The starting design is an antibody Fv modelled against the FKBP-type PPIase domain of trigger factor from Granulibacter bethesdensis. It sits with the tip of CDR-H3 in a largely aromatic pocket, while CDR-H1, CDR-H2 and CDR-L1 rest on the surrounding rim.

Target sequence: GDFLTVDFVGKTDGVAFQGGTGTDMDVEIAGTGFIPGFSEQMEGLSVGETRVIDVTFPEEYGVPELAGKPAQFEITAKALKKAVAP

Starting design: VH: QVQLQQSGPRLVRPSQTLSLTCAISGDSIEGDFTWDSWIRQSPSRGLEWLGRTLYGPKPRNDYAVSVKSRITVNPDTSRNQFTLQLNSVTPEDTALYYCARTVLNVLETHFALAYWGQGTLVTVSS VL: QSALTQPASVSGSPGQSITISCTGTSSGIKKLHYLSWYQQHPDKAPKVLLYEAGKRASGVSSRFSGSKSGNTASLTISGLQAEDQADYHCSSVLTTHVLVFGGGTKLTVL

Modelled complex:
Amino acid sequence: GDFLTVDFVGKTDGVAFQGGTGTDMDVEIAGTGFIPGFSEQMEGLSVGETRVIDVTFPEEYGVPELAGKPAQFEITAKALKKAVAP
Amino acid sequence: QVQLQQSGPRLVRPSQTLSLTCAISGDSIEGDFTWDSWIRQSPSRGLEWLGRTLYGPKPRNDYAVSVKSRITVNPDTSRNQFTLQLNSVTPEDTALYYCARTVLNVLETHFALAYWGQGTLVTVSS
Amino acid sequence: QSALTQPASVSGSPGQSITISCTGTSSGIKKLHYLSWYQQHPDKAPKVLLYEAGKRASGVSSRFSGSKSGNTASLTISGLQAEDQADYHCSSVLTTHVLVFGGGTKLTVL
């Protein structure tokens, strides 16, 4: 239920790719709607920490050049936000 | 705020080419991971996705099988627009035409059409 | 015939909950991949409500929820209000390159 605000840099074969970099993204820890394995790997990441995670883009993915390919994301945690009661 | 504004004719004669334009404001057609689609709607067929274009280093067009032989969707980066051309129209092509945009975040998995134009009713008749 | 089947109409009273189904009907749609739901009021463009079968788009009320089991997805509207009277459309992918829509469902609020 908690959210982590992150910056990220995506790389394929060690090289950053166009569209793979972002800032100030809010990610629900272990949430849904992300590429497989991404949000689960945000567990335990501390504010100020950078983590490199391994993912594989799904075969059915909206960017054909990335579909089915392995990638690494360098994730930097900037803030932790607790779940907000309705 | 992203907005899509449509333009084009409301009446087209059979056998002619239907041409529509969708102008994008508040975002660039050259943006990363964006798909721009055309959809039409009629009482008999409901919503029907026609095709889309992806601008980027490896541009791509995808078209519905039902119209694949007659359709072209093209970006116009100099005008921040994309177009629909549907050749050899018949009265069966009479419909309300929409443009729509999907904007993907690299980390997300969806094909949702988040932004829609206002719609253009096109009648095909003699 | 659409590859996604929806009931033609449903109705409910204010304050009640209703459910609209969307079922894959062809071998090309064996699972409802990337399923989205759209609301369309008369003379308006569709507006996305849900994607990934149940994730709400920005600004969409928590009264709208979705679920998916096998080749059937459901949109549930709780606490039905007069402004919910509209057409509702589901969409999914036939392939990563081809999107399809259901036939649409007219919701009447009585």

Every structure and binding outcome here comes from computation, not experiment. Residues are numbered sequentially along each chain, rather than by an antibody scheme.

In the pocket, heavy-chain Val106 lies against the target's Phe8, Phe17, Phe57 and Phe73, and its backbone hydrogen-bonds to target Tyr61. Heavy-chain Leu107 meets target Phe8, Met25, Ile35, Phe38 and Phe73. Backbone hydrogen bonds join heavy-chain Leu107 to target Ile35 and heavy-chain Thr109 to target Gly33. On the rim, heavy-chain Phe33 covers target Gly19, Val63 and Leu66, and light-chain His33 and Tyr34 hydrogen-bond to target Glu60.

Each design is made from, and compared with, the baseline: the best design so far, initially the starting one.

The first design combines heavy-chain P57N and E108R with light-chain K31R, and is a poorer predicted binder. In the baseline, heavy-chain Pro57 touches target Gln18 and heavy-chain Glu108 touches target Phe34, while light-chain Lys31 has no consistent partner. The variant cannot be placed reliably, so its new contacts are unknown.

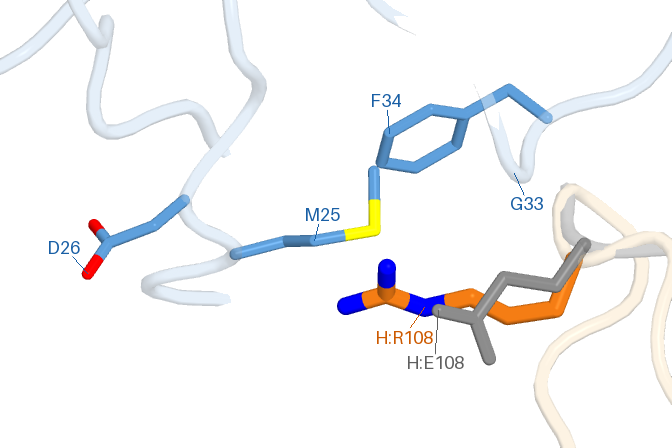
Heavy-chain E108R is shown with the old side chain in gray, the new one in orange, and target Met25, Asp26, Gly33 and Phe34 in blue. In every panel, a dashed line is a polar contact in that particular model; the text counts only contacts that most of the models share.

Light-chain K31R on its own is predicted to diminish binding. The edit preserves the positive charge and removes no steady contact, yet the binding mode becomes uncertain. The contacts do not explain this result.

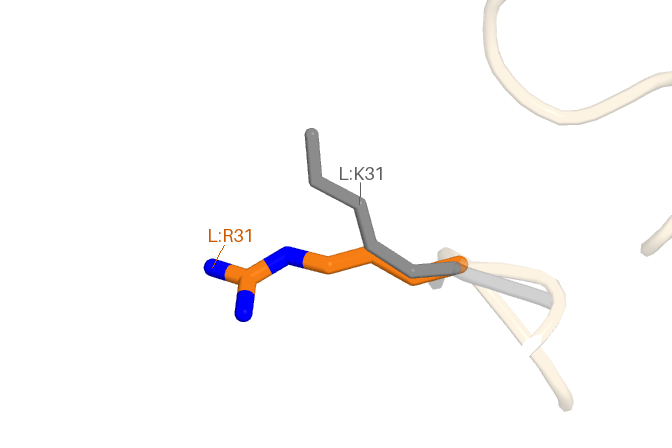
Light-chain K31R is laid onto the earlier design's pose, with no target residue near enough to draw.

With heavy-chain W35S and N105I plus light-chain H33K, the modelled interaction gets much weaker. Heavy-chain Trp35 ordinarily hydrogen-bonds to the backbone of target Gly62 and covers Pro64, a reach that serine lacks. Heavy-chain Asn105 touches target Met25, and light-chain His33 bonds to target Glu60. Loss of rim support is plausible, but no dependable pose is available to check it.

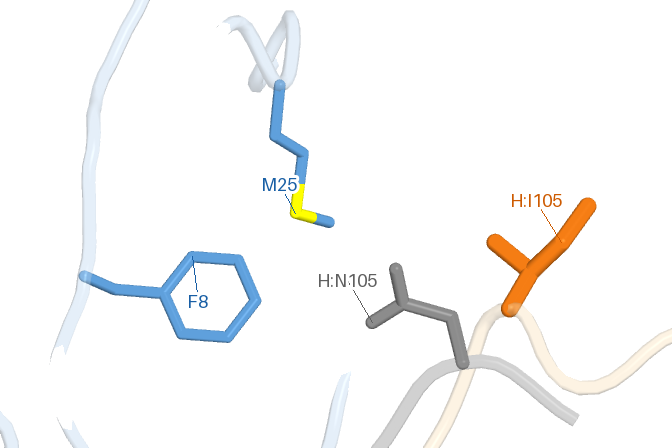
Heavy-chain N105I is laid onto the earlier design's pose beside target Phe8 and Met25.

A design carrying heavy-chain V106H and L107Y with light-chain Y34R is far inferior by the score. Both aliphatic residues in the pocket become larger and more polar, and the tyrosine that bonds to the backbone of target Glu60 is replaced. The new placement is uncertain, but burying polar groups among phenylalanines may be costly, since they give up water and find few bonding partners.

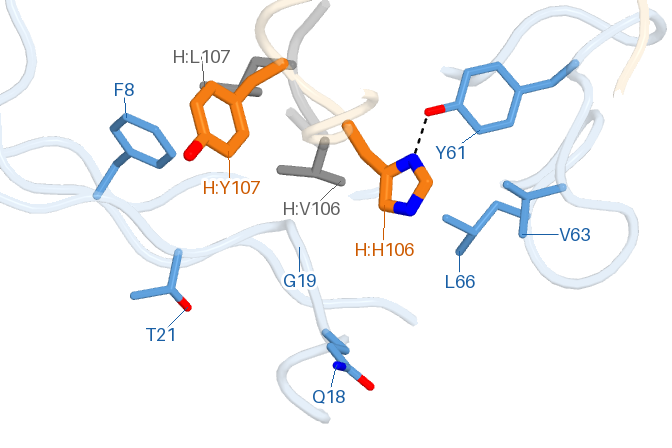
Heavy-chain V106H and L107Y appear with target Phe8, Gln18, Gly19, Thr21, Tyr61, Val63 and Leu66.

Heavy-chain L54Y, K58R and V106Y together give a poorer predicted binder. In the baseline's heavy chain, Leu54 has no steady contact, Lys58 touches target Glu65, and Val106 sits among aromatic rings. Tyrosine may be too bulky for the valine's space, although the design has no trustworthy pose and the edits cannot be judged separately.

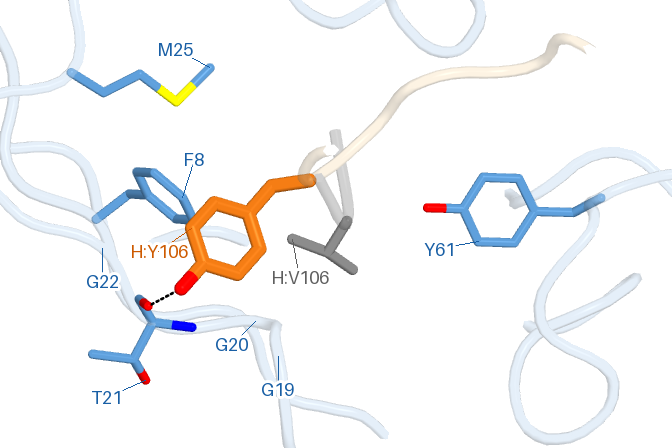
Heavy-chain V106Y is drawn with target residues including Phe8, Met25 and Tyr61.

Light-chain V93R makes the modelled interaction weaker. The original valine, in CDR-L3, has no lasting contact with the target, and the variant settles into no clear pose. A long, charged side chain might disturb neighbouring loops, but the contacts offer no explanation.

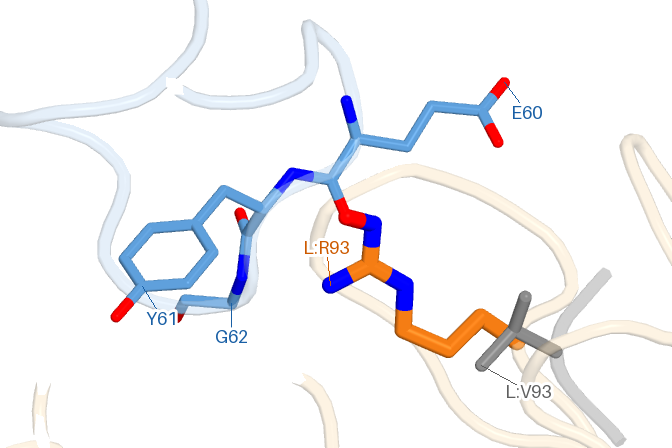
Light-chain V93R appears with target Glu60, Tyr61 and Gly62.

The combination of heavy-chain F33S, N105V and L107T is predicted to diminish binding sharply. It removes the ring covering target Val63 and Leu66, alters a neighbour of target Met25, and replaces the pocket leucine with a shorter, polar residue. Lost hydrophobic burial is a likely cause, though the resulting geometry is unresolved.

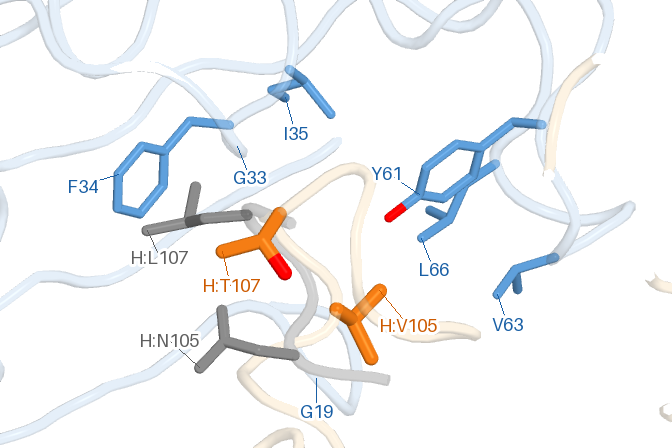
Heavy-chain L107T and N105V are shown with target residues including Gly33, Phe34, Ile35 and Tyr61.

Heavy-chain L54Y alone yields a better predicted binder. Where leucine makes no steady contact, tyrosine lies against target Pro64 and Glu65 and hydrogen-bonds to the latter. Its chemistry seems suited to this helical stretch, offering a flat ring to the proline and a hydroxyl to the glutamate. Other contacts shift, with heavy-chain Thr109 gaining target Tyr61 and heavy-chain Leu107 losing its packing against target Ile35. The earlier loss with L54Y therefore probably arises from the accompanying edits. This design becomes the baseline.

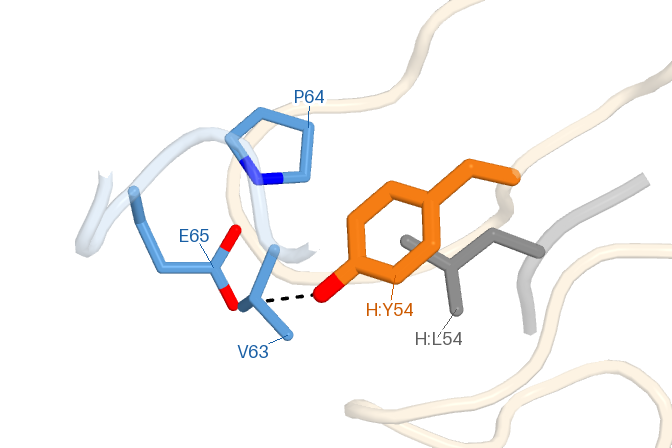
Heavy-chain L54Y is drawn beside target Val63, Pro64 and Glu65.

Adding heavy-chain G56W, P57N and L107W is predicted to boost binding greatly. In CDR-H2, a glycine with no steady partner becomes a tryptophan spanning target Phe17, Gln18, Val63, Glu65 and Leu66. The adjacent position trades proline's contact with target Glu65 for a hydrogen bond from its own backbone to target Gln18.

In the pocket, heavy-chain Trp107 retains target Phe8, Met25 and Phe38 and the backbone bond to Ile35, while exchanging Phe73 for Val27 and Phe34. The broad indole rings plausibly bury more nonpolar surface, but the gain cannot be assigned to any one edit. All three join L54Y in the new baseline.

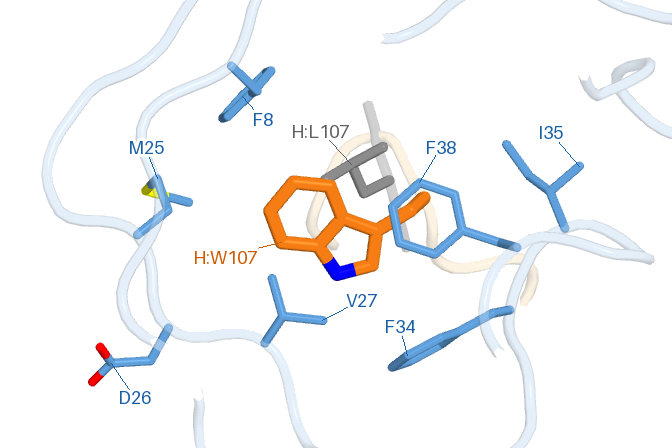
Heavy-chain L107W is shown among target Phe8, Met25, Asp26, Val27, Phe34, Ile35 and Phe38.

The design with heavy-chain W35F and E108R and light-chain H97R is inferior by the score. Heavy-chain Phe35 keeps target Gly62 and adds Val63, while heavy-chain Arg108 gains a hydrogen bond to the backbone of target Thr32. However, light-chain Arg97 lacks histidine's bond to the backbone of target Tyr61. Bonds from heavy-chain Arg52 to target Gly62 and from the heavy-chain Thr109 backbone to target Gly33 also disappear. These losses may outweigh the additions.

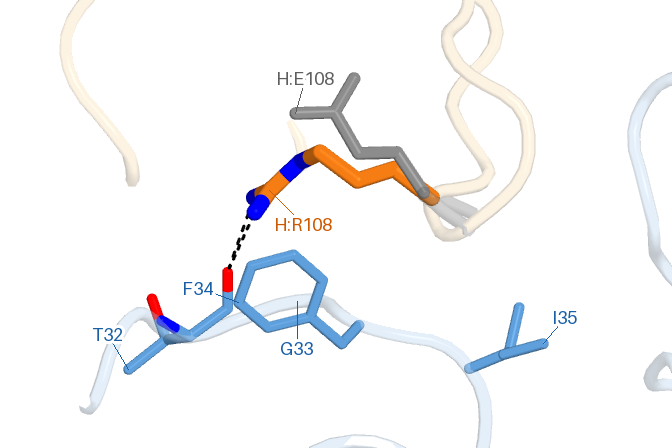
Heavy-chain E108R appears with target Thr32, Gly33, Phe34 and Ile35.

Under heavy-chain F33L and T109G with light-chain H97E, the modelled interaction gets far weaker. Leucine keeps only target Gly19 from a patch that also includes Phe17, Tyr61, Val63 and Leu66. Glycine gives up threonine's bonds to target Gly33 and its contacts with Ile35 and Pro58. The new glutamate loses target Tyr61 and Pro64, perhaps repelled by this acidic rim. The whole antibody shifts, consistent with several supports being removed at once.

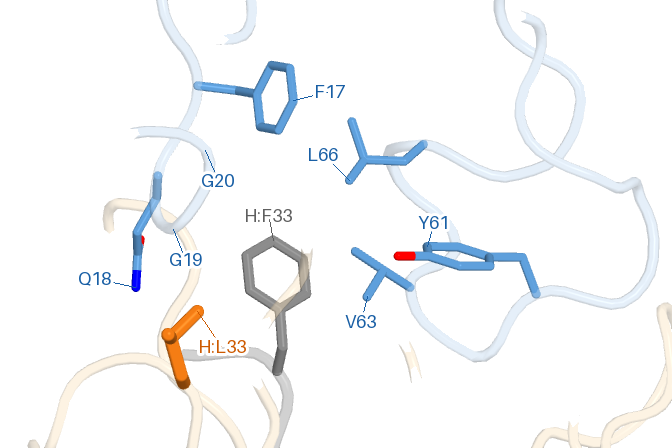
Heavy-chain F33L is drawn with target Phe17, Gln18, Gly19, Gly20, Tyr61, Val63 and Leu66.

Taken by itself, heavy-chain E108R produces a poorer predicted binder. Arginine keeps target Phe34, adds Gly33 and bonds to the backbone of Thr32. Meanwhile, target Gly33 loses a hydrogen bond from heavy-chain Thr109 and its contact with light-chain Glu52. The charge reversal may unsettle an existing network around this loop, so a new hydrogen bond need not mean a net gain.

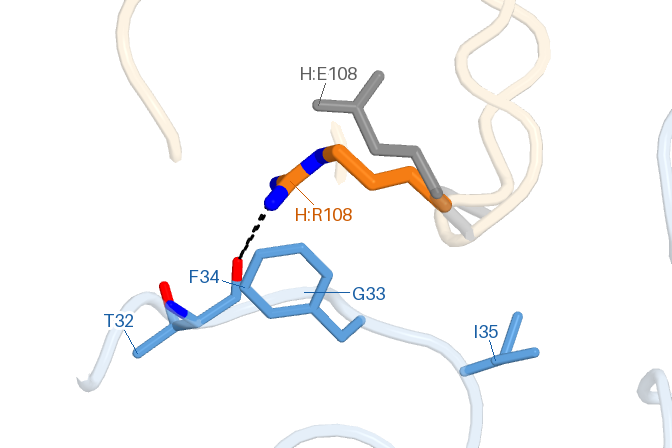
Heavy-chain E108R is shown alongside the target loop from Thr32 to Ile35.

Heavy-chain F33R, V106T and E108S are together predicted to diminish binding severely. Arginine brings charge to a largely nonpolar patch, and serine shortens the side chain beside target Phe34. Threonine resembles valine in shape but carries a hydroxyl to a site lined with phenylalanines. Polarity at the hydrophobic sites may be responsible, though no reliable pose emerges.

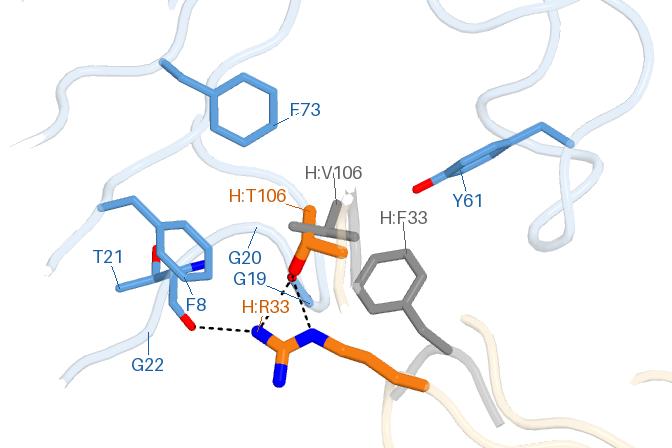
Heavy-chain V106T and F33R appear with target residues including Phe8, Gly19, Tyr61 and Phe73.

Light-chain T96S leaves predicted binding about the same. Threonine has no regular partner, whereas serine hydrogen-bonds to the backbones of target Glu59 and Tyr61 and touches Pro64. Such rim bonds may do little more than replace bonds to water. The edit is not carried forward.

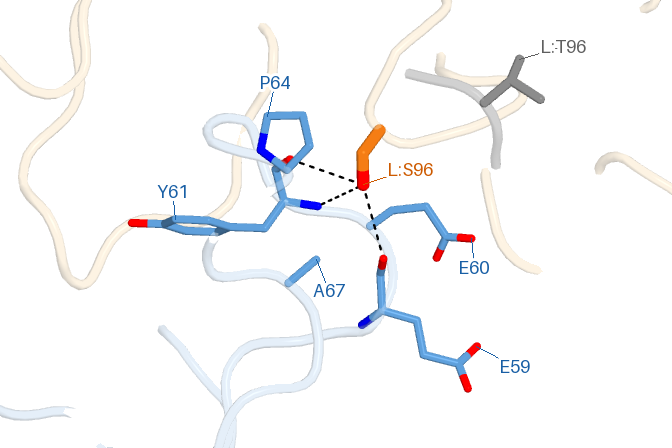
Light-chain T96S is shown with the old binder laid onto the new pose, near target Glu59, Glu60, Tyr61, Pro64 and Ala67.

When heavy-chain W35F, W56F and W107L are made together, the modelled interaction gets weaker. Heavy-chain Phe35 adds target Val63, but heavy-chain Phe56 no longer reaches target Phe17. In the pocket, the restored leucine keeps its backbone bond and regains target Phe73 while losing Phe8, Val27 and Phe34. This supports a role for the large rings at heavy-chain positions 56 and 107 without isolating either.

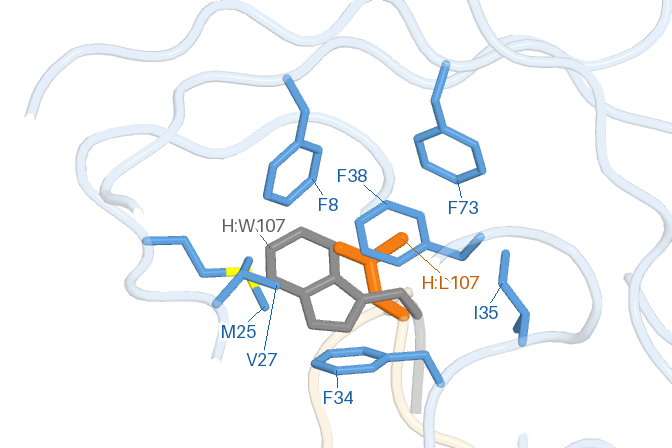
Heavy-chain W107L is drawn among target Phe8, Met25, Val27, Phe34, Ile35, Phe38 and Phe73.

A design with heavy-chain D32H, Y54F and E108L is a much poorer predicted binder. It replaces the aspartate bonded to target Gln18, strips the hydroxyl from the tyrosine bonded to target Glu65, and removes a charge beside target Phe34. Lost polar contacts on the rim are a reasonable explanation, but the variant's placement is too doubtful to confirm it.

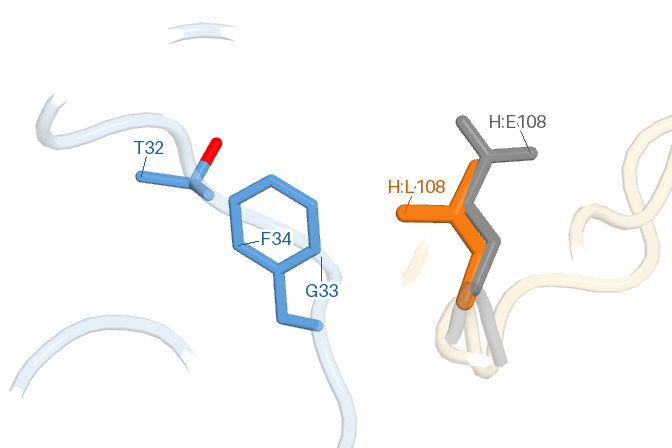
Heavy-chain E108L appears with target Thr32, Gly33 and Phe34.

Light-chain K31R, now made on the current baseline, is about level by the score. Neither lysine nor arginine holds a steady contact, though light-chain Thr95 picks up target Glu60. The same edit is unfavourable in the starting design, so the more extensive interface may tolerate it better. The baseline is unchanged.

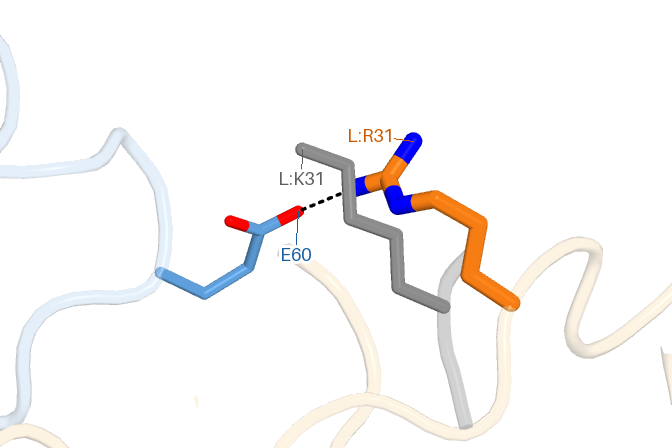
Light-chain K31R is shown with target Glu60.

The best design overall carries heavy-chain L54Y, G56W, P57N and L107W, with the light chain unaltered. It is a far better predicted binder than the starting design, and its interface is modelled with confidence.

Final design: VH: QVQLQQSGPRLVRPSQTLSLTCAISGDSIEGDFTWDSWIRQSPSRGLEWLGRTYYWNKPRNDYAVSVKSRITVNPDTSRNQFTLQLNSVTPEDTALYYCARTVLNVWETHFALAYWGQGTLVTVSS VL: QSALTQPASVSGSPGQSITISCTGTSSGIKKLHYLSWYQQHPDKAPKVLLYEAGKRASGVSSRFSGSKSGNTASLTISGLQAEDQADYHCSSVLTTHVLVFGGGTKLTVL

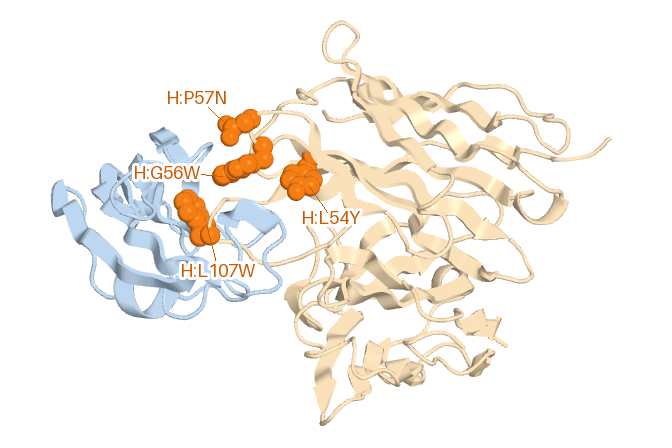
The whole final complex is shown with the target in pale blue, the binder in pale orange, and the side chains that differ from the start as orange spheres.

Against this target, the predictions favour a hydrophobic CDR-H3 tip held by backbone hydrogen bonds. On the heavy chain, that means compact Val106 among the target's phenylalanines, broad Trp107 reaching target Val27 and Phe34, and Thr109 bonded to target Gly33. They also favour aromatic cover over the rim from target Val63 to Leu66, supplied by heavy-chain Phe33, Tyr54 and Trp56. Only the tyrosine's benefit is isolated, while the tryptophans and heavy-chain Asn57 are supported as a group. Polar contacts complete the preferred interface, including heavy-chain Asp32 with target Gln18 and light-chain His97 with the backbone of target Tyr61.

The predictions disfavour arginine at heavy-chain position 108 and, in the starting design, at light-chain positions 31 and 93. Evidence from combined edits also argues against removing the ring at heavy-chain position 33, placing bulky or polar residues at 106, or using threonine or tyrosine at 107. Extra hydrogen bonds at the edge do not reliably improve predicted binding, and the favoured design extends its aromatic packing while keeping the backbone bonds of CDR-H3 intact.